# A nanobody against a mycobacterial DUF222 protein

A single arginine stands out among the many acidic side chains of this helical binding site. The target is a DUF222 domain-containing protein from Mycobacterium, and the binder is a 119-residue nanobody. Every structure and change in binding described here is a computational prediction, not an observation.

Target sequence: MSAISEHRTATGVDDDLELLGEQITALRELGQRDDEVSDEQIYDFSIRWGTALAGRLRRLAHYSALGLLDAADEVGFHTLRKELNEVSTLIDRFKLSRPRLATEVSPSRRHLRTA

Starting nanobody: EVQLVESGGGLVQAGGSLRLSCAASGFPFSVYNMGWYRQAPGKQRVVVASITYVGNTEYPDSVKGRFTISRDNAKNTVYLQMNSLKPEDTAVYYCAKLLLASRGGLNHWGQGTQVTVSS

Folding the sequences together gives this model.
Amino acid sequence: MSAISEHRTATGVDDDLELLGEQITALRELGQRDDEVSDEQIYDFSIRWGTALAGRLRRLAHYSALGLLDAADEVGFHTLRKELNEVSTLIDRFKLSRPRLATEVSPSRRHLRTA
Amino acid sequence: EVQLVESGGGLVQAGGSLRLSCAASGFPFSVYNMGWYRQAPGKQRVVVASITYVGNTEYPDSVKGRFTISRDNAKNTVYLQMNSLKPEDTAVYYCAKLLLASRGGLNHWGQGTQVTVSS
């Protein structure tokens, strides 16, 4: 019988943080090489960025709202939120999906926002 | 391959100053956040400074105002200026490559440099 894990809260958090961190690093690289990057490369990155937000970031935010992150993972998520905020100018510059970091219990009334 | 080499440690009297350096190679230094950690005997490794790829810094209260992290992307080097040193600052100091600042520098560490502050 394997030892009982003391982190039987959320699983896969390390993988989510790693992938999101890789996307943030890639965004920083795009920002530094701006005049060497084609529109096609920006578009391809934007798809990967949006996928990571919709899947991995949303999952982390959900786990945090439910209290499923242990103390170390909450620190990791807090730093991720800070680093996402630090790249917000790049997010706007490349017209990427904006991260939603608060708990998303949205009534249907929120559907009034347009693109 | 990732390499981080710390230097600049030594013995200094309380109230003194030291400047640590960390030479980095094997990764695209300019787009990574970097940090300095320390480990006192019998204690866990803890962060004492971090710097983002654009130069924004963060410090715990225990060293804020006394320690300054900086980076030189042209030299692939991170520095830690330590002023007003106290015996409590005695530790092995480690440079770290960070994917995220809060991942505790789990990605890669140097060998460390000893700082000893005498009363």

Numbering runs sequentially along each chain, without an antibody scheme, and makes that arginine the target's Arg28. Mutations are always in the binder. Each step is compared with the baseline, the best design up to that point.

## Step 1: Thr52Ser

Thr52, in CDR2, rests against the target's Glu86. Does the nanobody bind better with Thr52Ser?

Prediction: No, about the same. Serine, a methyl group smaller, only grazes Glu86. Binder Arg103 gains a salt bridge to target Asp73, but there is no net benefit, and threonine stays.

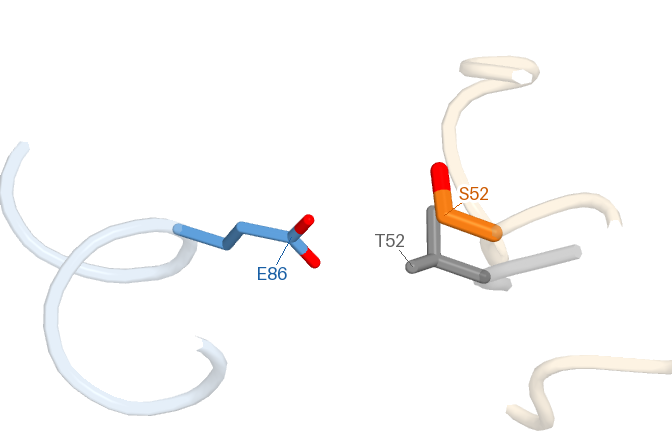
Thr52Ser beside target Glu86, with the old side chain gray, the new one orange and target residues blue. Here and below, any dashes link polar atoms that lie close in one sampled model; only those that persist from model to model count as bonds in the text.

## Step 2: Pro28Lys

Pro28, in CDR1, has no lasting contact with the target. Is Pro28Lys good or bad for binding?

Prediction: Good. Lysine lies against target Glu29, and its positive charge probably suits this acidic surface. Elsewhere, binder Arg103 gains salt bridges to target Asp70 and Asp73, while binder Asn33 loses its hydrogen bond to target Arg28. Lys28 joins the baseline.

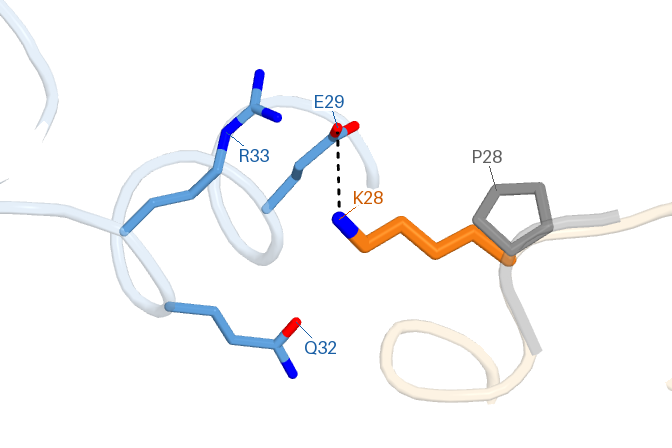
Pro28Lys with target Glu29, Gln32 and Arg33.

## Step 3: Ala101Gly and Ser102Arg

In CDR3, Ala101 and Ser102 both just brush target Leu17 and Gly76. Is the variant with Ala101Gly and Ser102Arg a poorer binder than the baseline?

Prediction: No, it is a far better binder. Arg102 settles against target Asp14, with a backbone hydrogen bond between them. Gly101 lightly touches target Asp14, Leu17 and Glu18, and binder Leu100 now reaches Leu17 too. Arginine plausibly complements the acidic patch while glycine lets the loop fit, but their contributions cannot be separated. Both are carried forward.

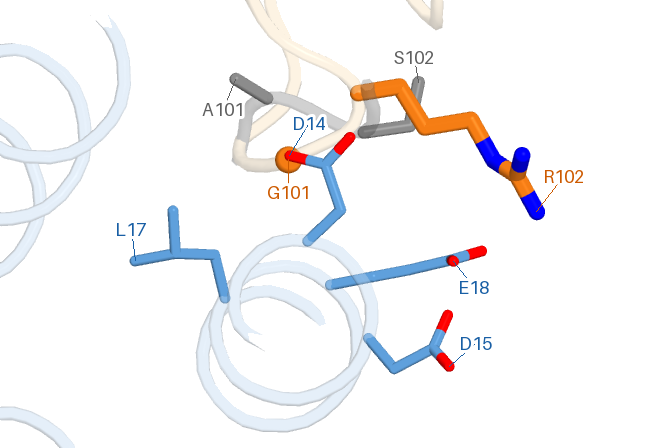
Ala101Gly and Ser102Arg near target Asp14, Asp15, Leu17 and Glu18, with the old binder laid onto the new pose.

## Step 4: Val31Tyr

Val31, in CDR1, nestles against target Thr25, Arg28 and Glu29, with a backbone hydrogen bond to Arg28. Does Val31Tyr improve binding?

Prediction: No, it makes it far worse. Tyrosine keeps the hydrogen bond and touches Thr25 and Glu29, but leans on target Gln32 in place of Arg28. The ring may be too bulky for the space valine fills.

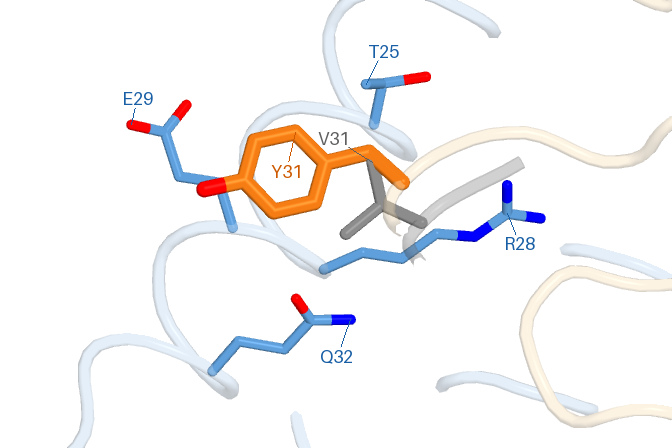
Val31Tyr among target Thr25, Arg28, Glu29 and Gln32.

## Step 5: Val31Asn and Leu100Tyr

Val31 sits against target Thr25, Arg28 and Glu29, while CDR3's Leu100 contacts target Leu17, Gly21, Thr79, Leu80 and Glu83. Good or bad for binding: Val31Asn with Leu100Tyr?

Prediction: Very bad. No reliable bound arrangement emerges, so there are no new contacts to interpret. Disturbing two aliphatic contacts at once may be too much, though neither mutation can be singled out.

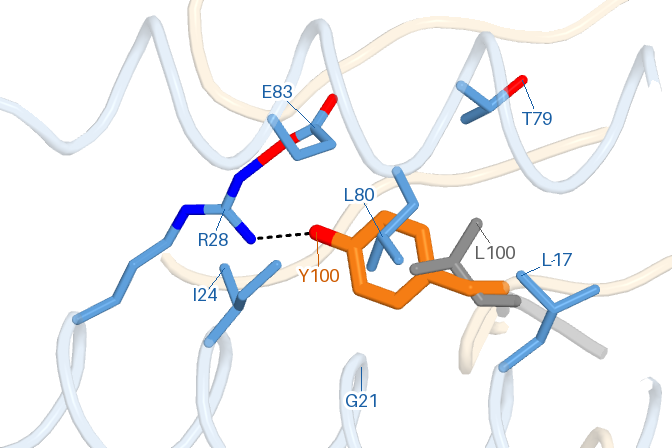
Leu100Tyr with nearby target residues, including Gly21, Thr79, Leu80 and Glu83.

## Step 6: Lys28His

The binder's Lys28 lies against target Glu29. Is the Lys28His variant a poorer binder than the baseline?

Prediction: Yes, much poorer. Yet histidine keeps that contact and hydrogen-bonds to target Glu29 and Gln32, and binder Arg102 gains a salt bridge to target Asp15. These contacts do not explain the drop. Loss of positive charge might, since histidine is mostly neutral.

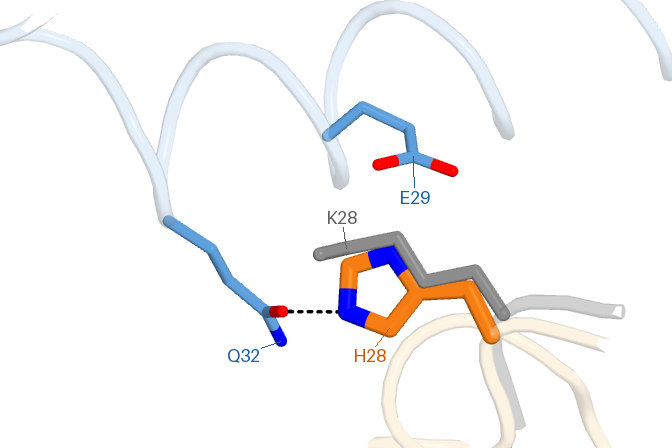
Lys28His beside target Glu29 and Gln32.

## Step 7: Leu100Thr and Gly101Val

Leu100 spans target Leu17, Gly21, Thr79, Leu80 and Glu83, while Gly101 skims target Asp14, Leu17 and Glu18. Does the nanobody bind better with Leu100Thr and Gly101Val?

Prediction: No, far worse. Thr100 makes no stable contact, and Val101 takes over Leu17, Gly21, Thr79 and Leu80. Binder Arg102 loses its backbone hydrogen bond to target Asp14, which binder Arg103 now touches, and binder Gly104 bonds backbone to backbone with target Ala72. The loop seems to have slipped by one residue, through either mutation or both.

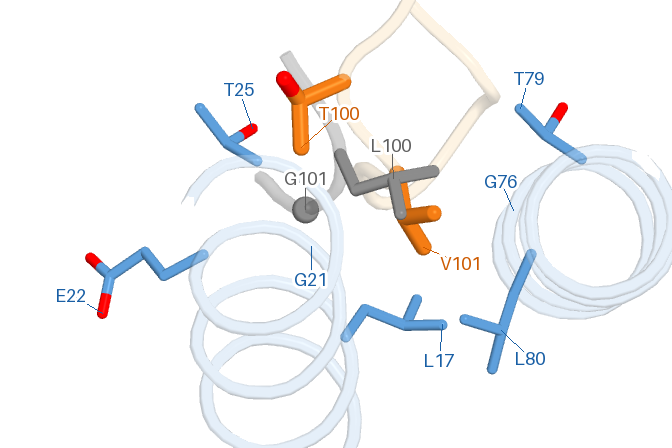
Leu100Thr and Gly101Val near target Leu17, Gly21, Thr79 and Leu80.

## Step 8: Thr52Ser

Thr52 still rests on target Glu86, in a baseline that now carries Lys28, Gly101 and Arg102. Is Thr52Ser good or bad for binding here?

Prediction: Good. Serine hydrogen-bonds to Glu86, and binder Arg102 gains a salt bridge to target Asp15. The same mutation makes little difference in step 1, so the intervening changes may position the hydroxyl better against the carboxylate. Ser52 enters the baseline.

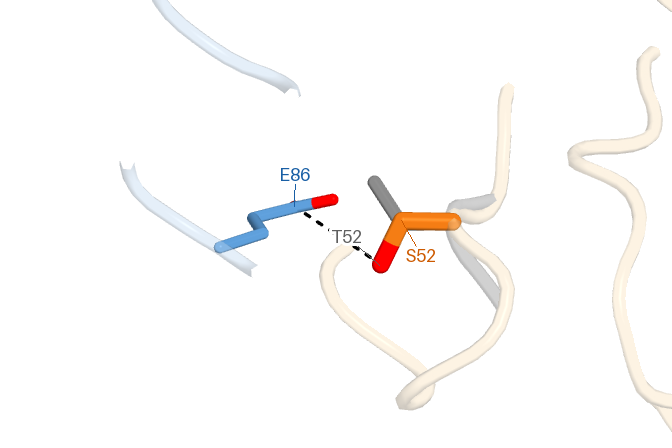
Thr52Ser next to target Glu86.

## Step 9: Lys28Trp and Gly101Ile

Lys28 now only grazes target Glu29 and Gln32, as Gly101 does target Asp14, Leu17 and Glu18. Do Lys28Trp and Gly101Ile make a poorer binder?

Prediction: Yes, a far poorer one. Trp28 lies on target Glu29 and Arg33, and Ile101 on target Leu17, Gly76, Thr79 and Leu80. Binder Leu100 gives up those last two, and binder Arg102 loses its backbone bond to Asp14. As in step 7, a branched residue at 101 appears to compete for leucine's place, although the charge lost at 28 may also matter.

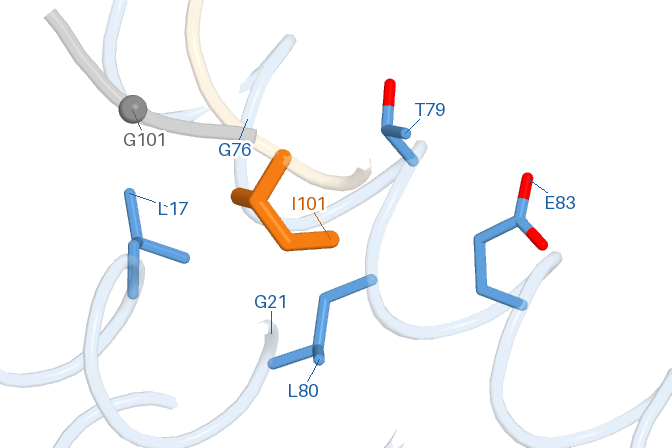
Gly101Ile near target Leu17, Gly76, Thr79 and Leu80, with the old binder laid onto the new pose.

## Step 10: Leu100Tyr

In this baseline, Leu100 fits against target Gly21, Thr79, Leu80 and Glu83. Is binding better with Leu100Tyr alone?

Prediction: No, far worse. Tyrosine touches target Gly21, Ile24 and Glu83, hydrogen-bonding to the last, but leaves Thr79 and Leu80. Binder Ser52 and Asn56 lose their hydrogen bonds to target Glu86, and binder Arg102 trades target Asp15 for Asp73. The larger ring probably unsettles the wider interface.

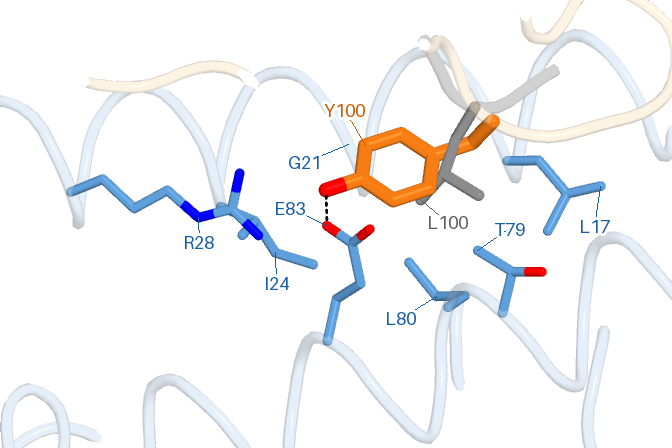
Leu100Tyr among target Gly21, Ile24, Thr79, Leu80 and Glu83.

## Step 11: Leu100Ile

Leu100 links target Gly21 with Thr79, Leu80 and Glu83, and isoleucine is its isomer. Good or bad for binding: Leu100Ile?

Prediction: Bad, by a wide margin. Isoleucine keeps Gly21 and Glu83 but swaps Thr79 and Leu80 for target Ile24 and Arg28. Binder Arg102 loses its bonds to target Asp14 and Asp15, and binder Leu106 leaves target Glu18. Hydrophobicity alone seems insufficient, as branching nearer the backbone gives the same volume a different shape.

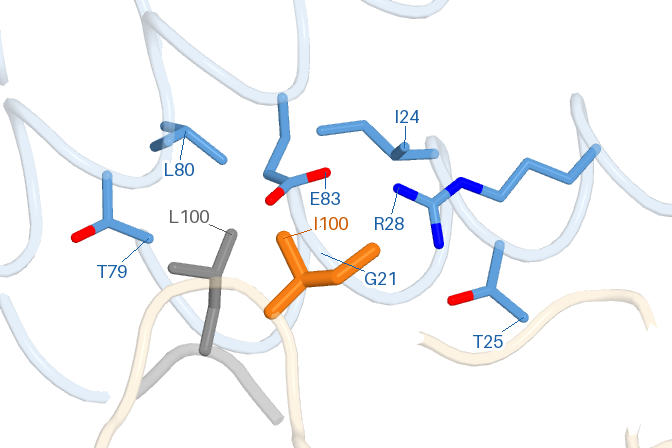
Leu100Ile with target Gly21, Ile24, Arg28, Thr79, Leu80 and Glu83.

## Step 12: Tyr53Glu

Tyr53, in CDR2, lies against target Arg28 and Val87. Is the Tyr53Glu variant a poorer binder than the baseline?

Prediction: Yes, far poorer. The nanobody cannot be placed with confidence. Glutamate could in principle pair with Arg28, but it removes a broad aromatic surface and brings negative charge to an acidic site, both likely costs.

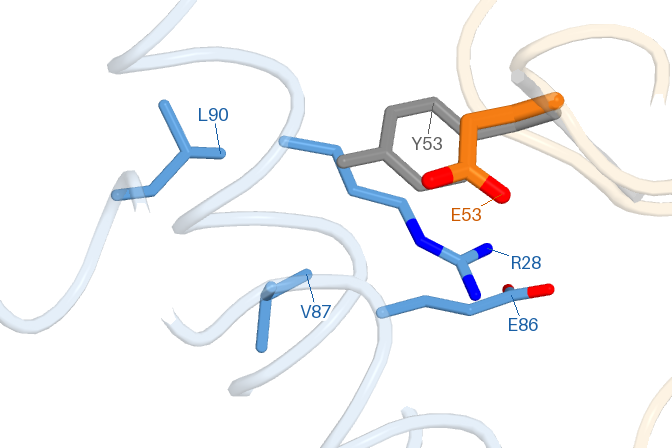
Tyr53Glu near target Arg28, Glu86, Val87 and Leu90, with the variant laid onto the earlier design's pose.

## Step 13: Asn33Asp and Tyr53Trp

Asn33, in CDR1, hydrogen-bonds to target Glu83, and Tyr53 contacts target Arg28 and Val87. Does the nanobody bind better with Asn33Asp and Tyr53Trp?

Prediction: No, much worse. Asp33 forms a salt bridge with Arg28 but sits close to the negative Glu83, while Trp53 touches target Arg28, Gln32 and Leu90. The binder also loses the Ser52 and Asn56 hydrogen bonds to target Glu86, and Arg102's backbone bond to target Asp14. Repulsion is a plausible cause, though this pair alone cannot establish it.

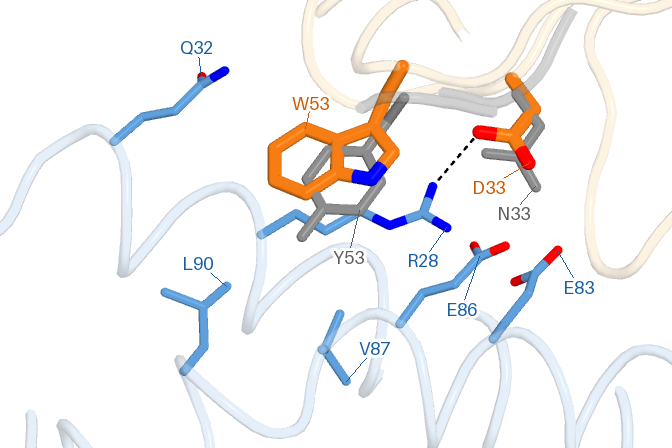
Asn33Asp and Tyr53Trp with target Arg28, Gln32, Glu83 and Leu90.

## Step 14: Leu100Lys

Leu100 occupies the space between target Gly21, Thr79, Leu80 and Glu83. Is Leu100Lys good or bad for binding?

Prediction: Very bad. No dependable complex emerges. Even on an acidic target, burying a charge where leucine sits probably costs too much, since lysine must shed its surrounding water.

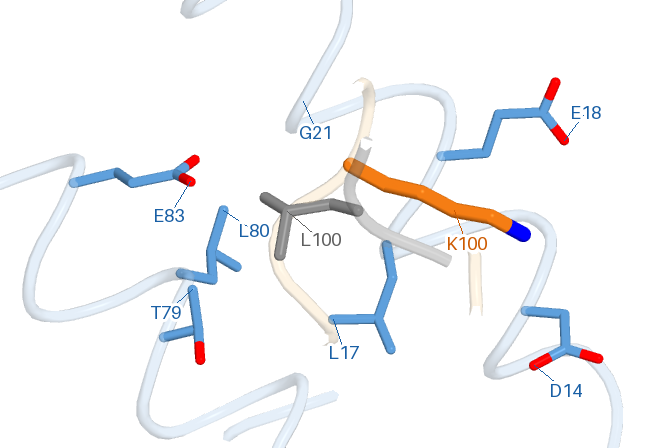
Leu100Lys amid target Leu17, Glu18, Gly21, Thr79, Leu80 and Glu83.

## Step 15: Asn33His and Leu100Tyr

Asn33 hydrogen-bonds to target Glu83, which Leu100 touches along with target Gly21, Thr79 and Leu80. Do Asn33His and Leu100Tyr give a poorer binder?

Prediction: Yes, far poorer. His33 hydrogen-bonds to target Arg28 and Glu83. Tyr100 also bonds to Arg28 and meets target Ile24, but again abandons Thr79 and Leu80. Among other shifts, binder Tyr53 leaves target Val87 and binder Asn56 loses its bond to target Glu86. Leu100Tyr already fares badly alone, so we learn only that histidine does not rescue it.

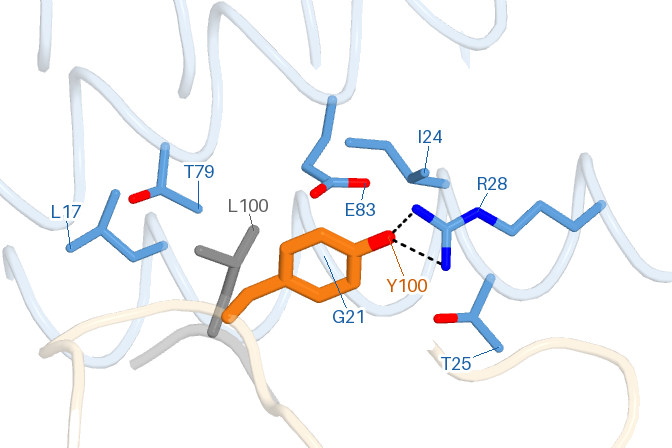
Leu100Tyr near target Gly21, Ile24, Arg28, Thr79 and Glu83.

## Step 16: Tyr53Trp

Tyr53 leans on target Arg28 and Val87. Does the nanobody bind better with Tyr53Trp alone?

Prediction: No, about the same. Tryptophan keeps both contacts and adds target Leu90, perhaps offset by binder Leu100 leaving target Glu83 and binder Arg102 losing its backbone bond to target Asp14. This tolerance points to Asn33Asp, alone or in combination, as the trouble in step 13. Tyrosine stays.

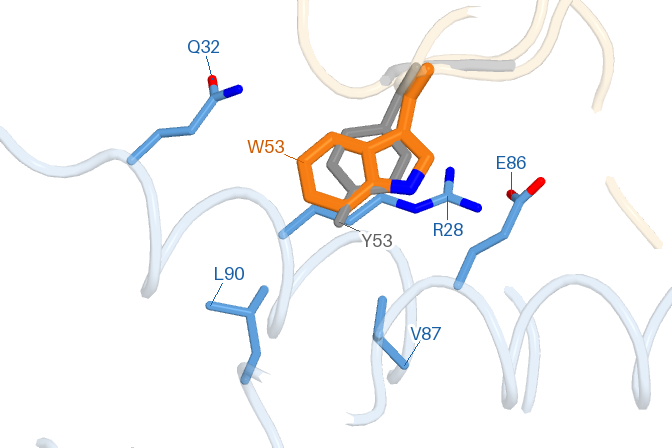
Tyr53Trp with target Arg28, Val87 and Leu90.

## What this target wants

The best design carries Pro28Lys, Thr52Ser, Ala101Gly and Ser102Arg. It is predicted to bind far better than the start, with a confidently modelled interface.

Final sequence: EVQLVESGGGLVQAGGSLRLSCAASGFKFSVYNMGWYRQAPGKQRVVVASISYVGNTEYPDSVKGRFTISRDNAKNTVYLQMNSLKPEDTAVYYCAKLLLGRRGGLNHWGQGTQVTVSS

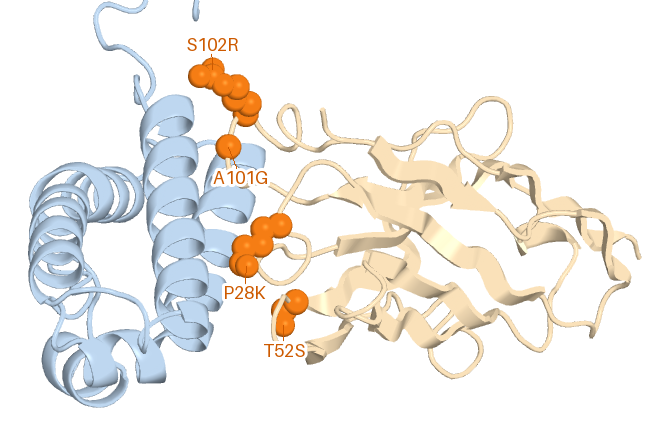
The whole final complex, with the target pale blue, the binder pale orange and side chains that differ from the start as orange spheres.

The predictions favor closely fitted nonpolar contacts. The binder's Leu100, against target Gly21, Thr79, Leu80 and Glu83, outperforms every replacement tried, even isoleucine. Compact Val31 suits target Arg28 and Glu29, and either tyrosine or tryptophan at binder position 53 covers target Arg28 and Val87.

Around these, they favor neutral hydrogen-bonding groups: binder Asn33 for target Glu83, and binder Asn56 and, in the final background, Ser52 for target Glu86. They also favor positive charge near the target's acids, with binder Lys28 near Glu29, and binder Gly101 followed by Arg102, which engages target Asp14, Asp15 and Glu18. Binder Arg103 pairs with target Asp70 and Asp73, and binder Glu58 with target Lys82, though neither is varied.

On the binder, the predictions argue against a bulky ring at 31, glutamate at 53, histidine at 28 and lysine at 100. Less certainly, since they come only in pairs, they disfavor aspartate at 33 and branched side chains at 101. Extra hydrogen bonds alone do not ensure better predicted binding.